# A minibinder against a Roseateles response regulator

The target was a response regulator transcription factor from an unclassified Roseateles, possibly a single domain of it.

Target sequence: MASVIVIDEDEPVRALLAEWLAAAGHDVVLAQRGASGGGTAVALVVIDLPRPRERGAALLAPLRVAWPGVRIVGLSTQLRASLPPGSPLLRELGLARLLAKPCTRAELLAAVDAALHPR

Starting binder, 66 residues: MKREYRKLEREFRMLPRRYRERYRDPDFEGDDEESRKEAYEKFEEALNDIFDYFYKKLEELEEKLA

Folding the sequences together gives this model.
Amino acid sequence: MASVIVIDEDEPVRALLAEWLAAAGHDVVLAQRGASGGGTAVALVVIDLPRPRERGAALLAPLRVAWPGVRIVGLSTQLRASLPPGSPLLRELGLARLLAKPCTRAELLAAVDAALHPR
Amino acid sequence: MKREYRKLEREFRMLPRRYRERYRDPDFEGDDEESRKEAYEKFEEALNDIFDYFYKKLEELEEKLA
């Protein structure tokens, strides 16, 4: 069984995201930026990216070291609207999705499902 | 107890302020009135979902206090 990790320094938001994912049946582990989940199989990371174009690569690099090939869904207040699939920034950063923050519960769950089941 | 309730109530009241102003999307090239309206409607939906979460947490605390 693989886990979903939620990384967000805003505790109330981190708790809200974790609860939505857990209620949908995901196994959720909470972490702050830079935390490692060594020894745990991780299917997906949900991570806050406050400056995705400027700082995204630096924030994501440790995740790629810890869990090579992991799928990543980002959230950012810098976006007015979530990026459509196929946006160049998604490929540049290696993200499955990048959502505008705040996002709806349905939007979060759909993005996570799409990231885990990329048909 | 009462302290947990007041902390949660404070966080609930601060939610609109936390997200009141979104940053401009740096990749957004077209910015017309219809696109702004749609983005704002989705923003409102997201806030409603967050409010529902916090109202549920407040109700759970009130049940413990009753």

All structures were generated by a model, and all effects on binding were predicted from them, with nothing measured.

The binder began as two helices joined by a loop. On the first helix, R18 formed a salt bridge with target D10, and Y19 lay against target T77, K101 and P102. The loop and nearby residues gathered around target R80. The second helix ran from target P102–R105 across W20, L16 and E19.

## The second helix and its neighbors

The first variant was A39→D + Y53→I. Binder A39 had rested against target R80, and Y53 against target L16 and E19. Next to the starting design, the variant was predicted to bind worse, and it was dropped. It had no reliable pose, so neither mutation could be singled out.

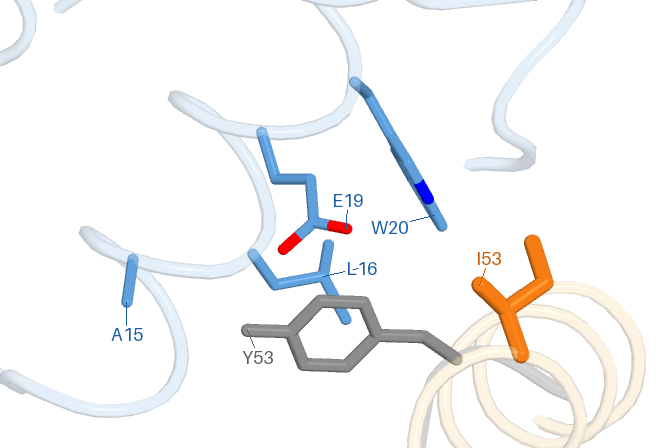
Y53→I overlaid on the earlier pose near target L16 and E19, with the old side chain gray, the new one orange and target residues blue. In every panel, a dashed line is a polar contact in that particular model; the text follows the consensus of the predictions, so the two can differ.

D31→E + A39→P + F54→L altered two binder contacts with target R80, the D31 salt bridge and the A39 packing, along with a phenylalanine that grazed target P12 and L16. Binding was expected to be weaker than at the start. The variant could not be placed with confidence. Proline may have disturbed the second helix, though it was not tested alone.

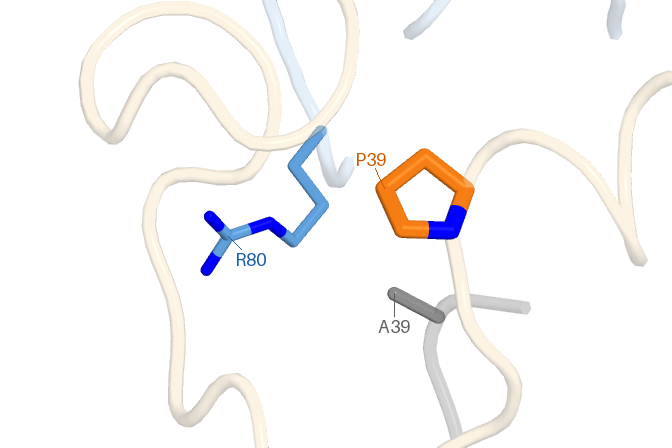
A39→P overlaid on the earlier pose beside target R80.

Y53→M changed only the binder ring lying on target L16 and E19. Following this mutation, the modelled complex was less stable, and its pose was uncertain. A flexible methionine probably covered that patch less well than a broad, rigid tyrosine.

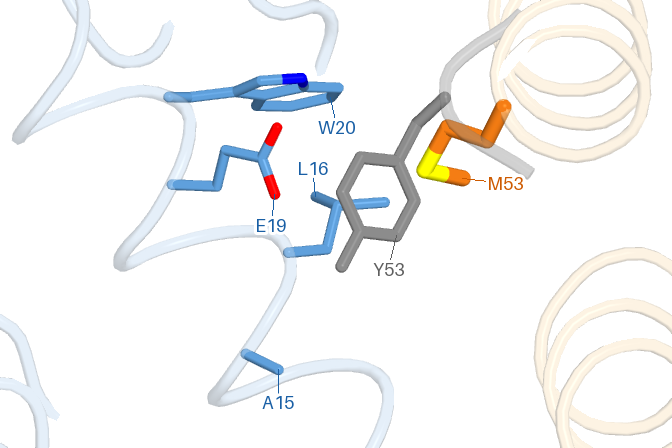
Y53→M overlaid on the earlier pose near target A15, L16, E19 and W20.

R24→T + D27→Q + Y53→F came next. In the binder, R24 had no lasting target contact, D27 paired with target R53, and Y53 covered target L16 and E19. The mutations compromised predicted affinity, and no dependable pose emerged. Keeping a ring was not enough here, but the lost charges could have mattered as much as the lost hydroxyl.

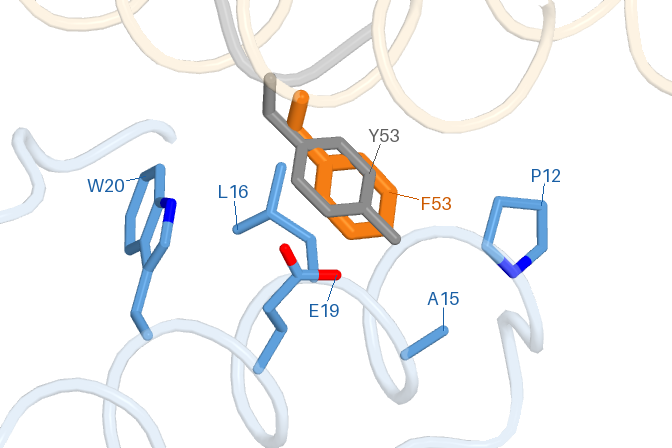
Y53→F near target P12, L16, E19 and W20.

Y19→I + Y53→D replaced the binder tyrosines lying on target T77, K101 and P102 and on target L16 and E19. Compared with the start, this variant was computed to bind worse, with no trustworthy placement. Losing two broad rings and putting an acid near target E19 were both plausible costs. The starting design remained the best so far.

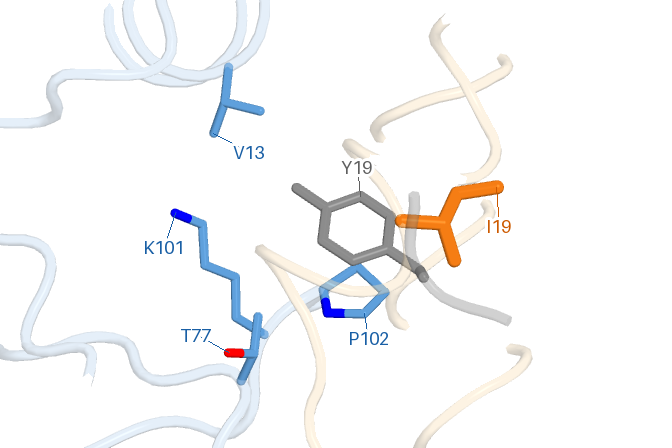
Y19→I overlaid on the earlier pose near target V13, T77, K101 and P102.

## The loop and the first helix

P26→L changed a binder loop residue with no persistent target contact. The variant was expected to bind far more strongly and became the best design so far. L26 settled against target Q78, L79 and R80. Elsewhere, binder K7 gained a salt bridge to target E11 and D31 packed against target R80, while A39 lost that contact and R36 no longer crowded R80 with a like charge. Leucine probably supplied nonpolar surface that proline could not, and may have freed the loop to fit better.

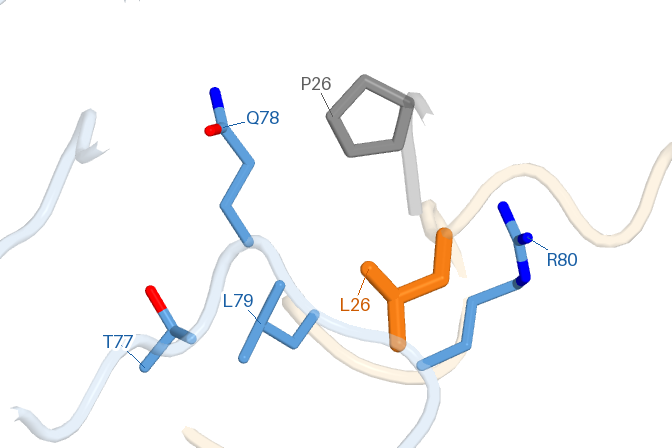
P26→L beside target Q78, L79 and R80, with the old binder laid onto the new pose.

R18→Y + Y19→R + K57→Y replaced the binder residues that formed salt bridges with target D10 and E19, plus the ring between them on target T77, K101 and P102. The predicted complex was far less stable, and the variant was discarded. No reliable pose was found. Removing two charge pairs and placing arginine near target K101 could each have contributed.

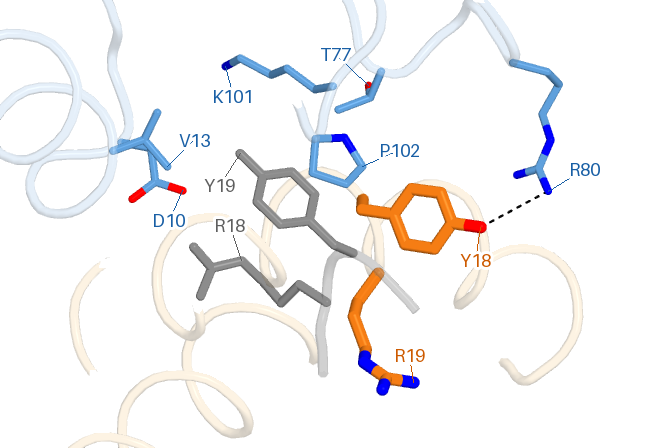
R18→Y and Y19→R near target D10, T77, K101 and P102.

In E11→Q + D31→Y, the old binder E11 had touched target P12 while sitting close to the target's own E11, and binder D31 had packed and formed a salt bridge with target R80. The pair boosted predicted affinity and was carried forward. Q11 kept the P12 contact and hydrogen-bonded to target E11, and Y31 lay against target R80. The backbone of binder E29 gained a hydrogen bond to R80, while L26 lost touch with target L79. Relief of acid–acid repulsion and a ring against arginine were both reasonable explanations, and the variant did not separate them.

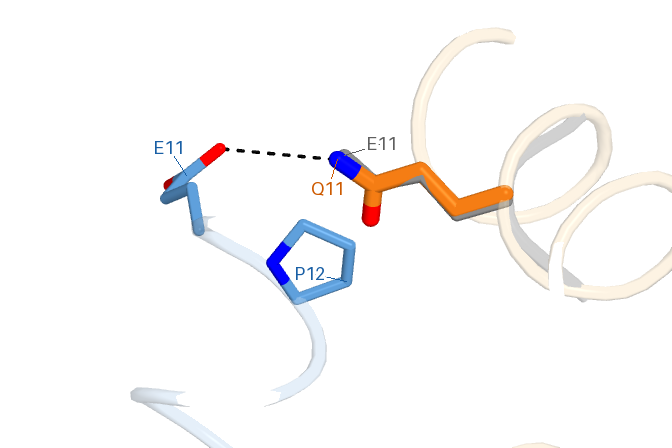
E11→Q beside target E11 and P12.

M14→D + D25→E + N48→G involved three binder helix positions without steady target contacts. Next to the best design so far, the variant was predicted to bind better, and all three mutations were kept. The new residues also stayed off the target, although binder L26 regained its contact with target L79. Any effect was presumably indirect, and the contacts did not show which mutation was responsible.

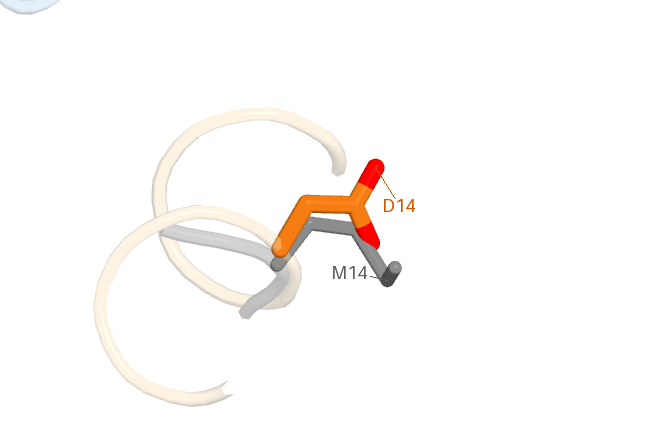
M14→D, with no target residue close enough to draw.

## The T104 contact and the periphery

R18→Y + E45→K + A46→G changed the binder's partner for target D10, a glutamate resting on target T104, and an alanine fitted against target P102, C103 and T104. Binding was expected to be far weaker, and the variant was set aside. Y18 only brushed target T77, and K45 and G46 barely reached their former neighbors. New contacts from binder L47, Y53 and F54 to target P102, E19 and P12, respectively, did not compensate. The missing salt bridge and alanine methyl group were likely costs, though neither was isolated.

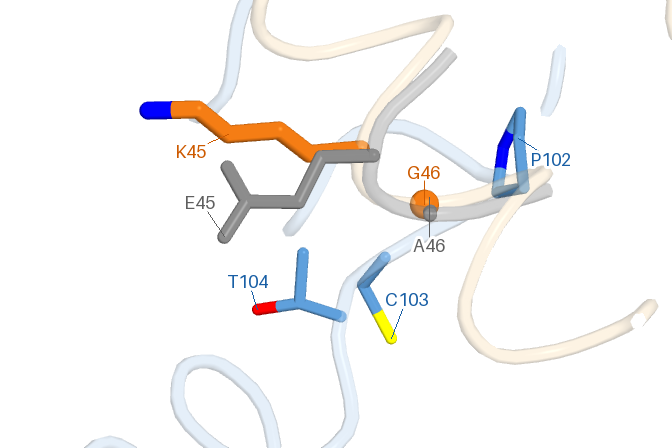
A46→G and E45→K beside target P102, C103 and T104.

R3→E + L61→A changed binder residues near the two ends of the chain, neither in regular contact with the target. The modelled complex was about equally stable, so the mutations were not kept. Both positions stayed clear of the target, which probably explained why even a charge reversal was tolerated.

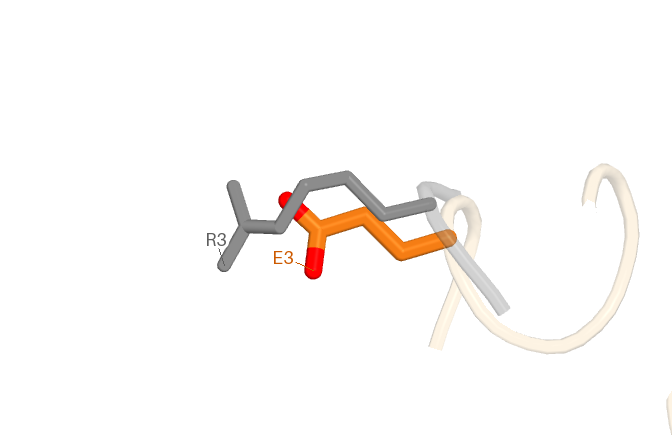
R3→E, with no target residue close enough to draw.

K42→N + E59→Q + L61→A lay along the binder's second helix, where only K42 of the three had grazed the target, at T104. The mutations spared predicted affinity and were not adopted. N42 lost that faint contact, which apparently contributed little, and the other two positions remained outside the interface.

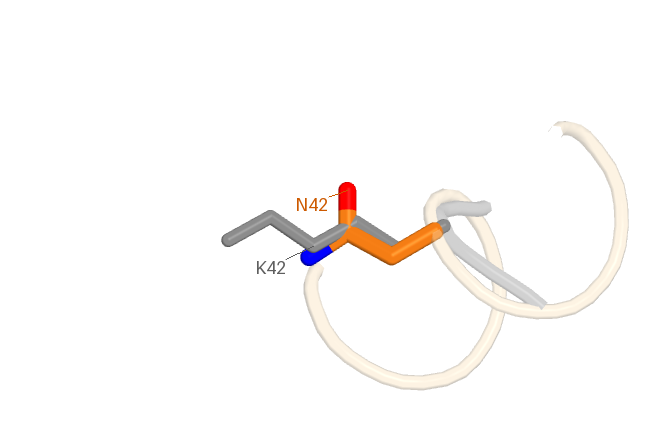
K42→N, with no target residue close enough to draw.

E59→Q + K64→A neutralized two binder charges that had no steady partner on the target. The variant was computed to bind about as well as the best design so far, which stayed in place. Neither new residue engaged the target, suggesting that these charges mattered little to recognition.

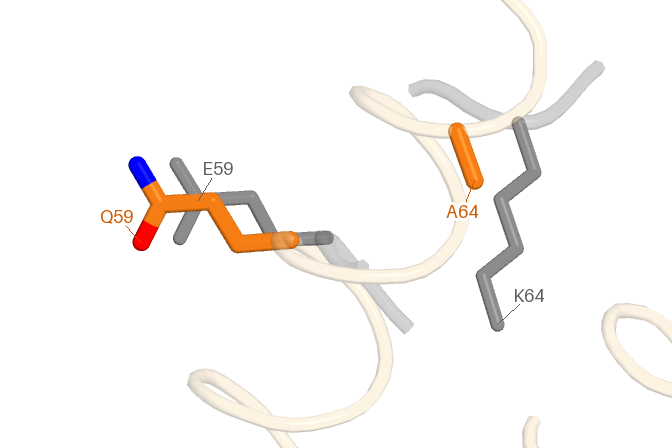
E59→Q and K64→A, with no target residue close enough to draw.

F51→K put a charge in place of a binder ring that made no lasting target contact. Binding was expected to be on par with the best design so far, and the mutation was left out. K51 made no lasting contact either, so the interface seemed indifferent to the swap.

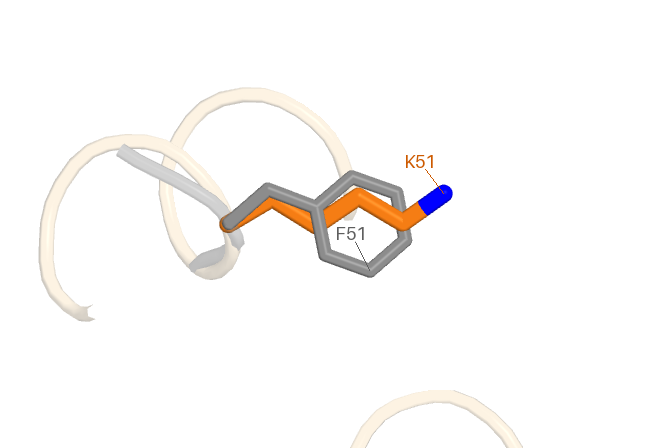
F51→K, with no target residue close enough to draw.

## The flanks of the K101–T104 loop

R22→D + E45→A replaced a binder arginine that by then only skimmed target T77 and the glutamate lying on target T104. The predicted complex was far less stable, and the variant was dropped. D22 packed against T77, while A45 hardly reached T104. These small contact changes did not explain so large a loss.

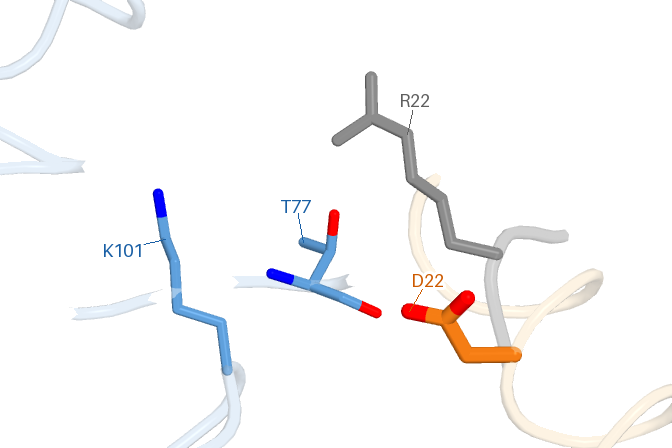
R22→D near target T77 and K101.

E45→A was then tested alone, again shortening the binder side chain on target T104. The mutation left predicted affinity about unchanged and was not kept. A45 made only glancing contact, so that packing appeared dispensable. This pointed to R22→D as the cause of the preceding loss, at least alongside A45, perhaps through altered local charge or lost support for the binder's loop.

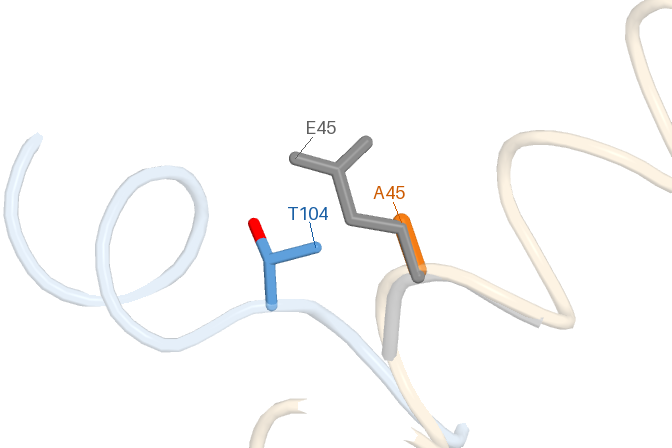
E45→A beside target T104.

E45→L offered a larger nonpolar side chain at the same binder contact with target T104. The variant was predicted to bind about as well as the best design so far and did not replace it. Like alanine, leucine scarcely met T104, consistent with a permissive position at the edge of the interface.

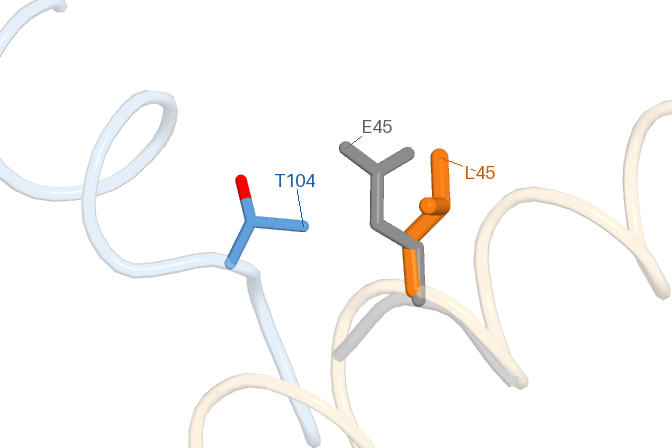
E45→L beside target T104.

## The final interface

The best design overall carried E11→Q + M14→D + D25→E + P26→L + D31→Y + N48→G. It was predicted to bind far better than the start, with a confidently modelled interface.

Final sequence: MKREYRKLERQFRDLPRRYRERYRELDFEGYDEESRKEAYEKFEEALGDIFDYFYKKLEELEEKLA

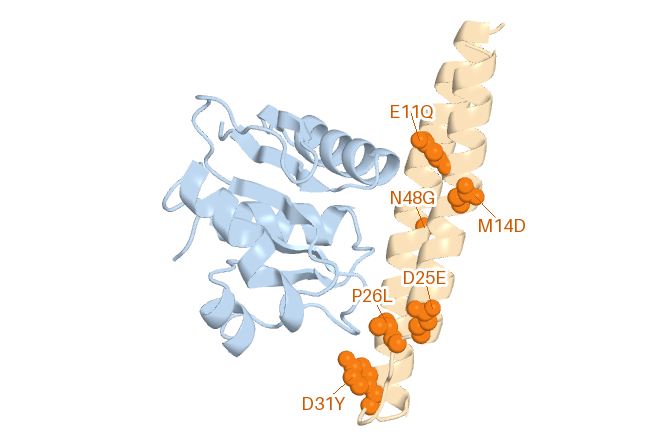
The final complex, with the target pale blue, the binder pale orange and side chains that differ from the start as orange spheres.

Against this target, the predictions favored a binder loop that wraps target Q78–R80. Leucine at binder position 26 gave the clearest gain, with F28 and Y31 lying against target R80 and the backbones of D27 and E29 hydrogen-bonding to it.

On the first helix, the favored design used K7 and R18 to pair with target E11 and D10, a neutral Q11 against target P12, L15 on target V13, and the Y19 ring on target T77, K101 and P102. On the second, F43 and the small A46 covered target P102, D49 met target W20 and the R105 backbone, I50 and Y53 covered target L16, and K56 and K57 paired with target E19. Several of these were never varied, so their value rested on modelled contacts alone.

The predictions argued against replacing binder Y53 or placing aspartate at position 22. With less certainty, because the mutations came in groups, they also disfavored losing R18, Y19, A46 or K57 and keeping an acid beside target E11. Binder positions 3, 42, 45, 51, 59, 61 and 64 tolerated substitutions with no predicted gain.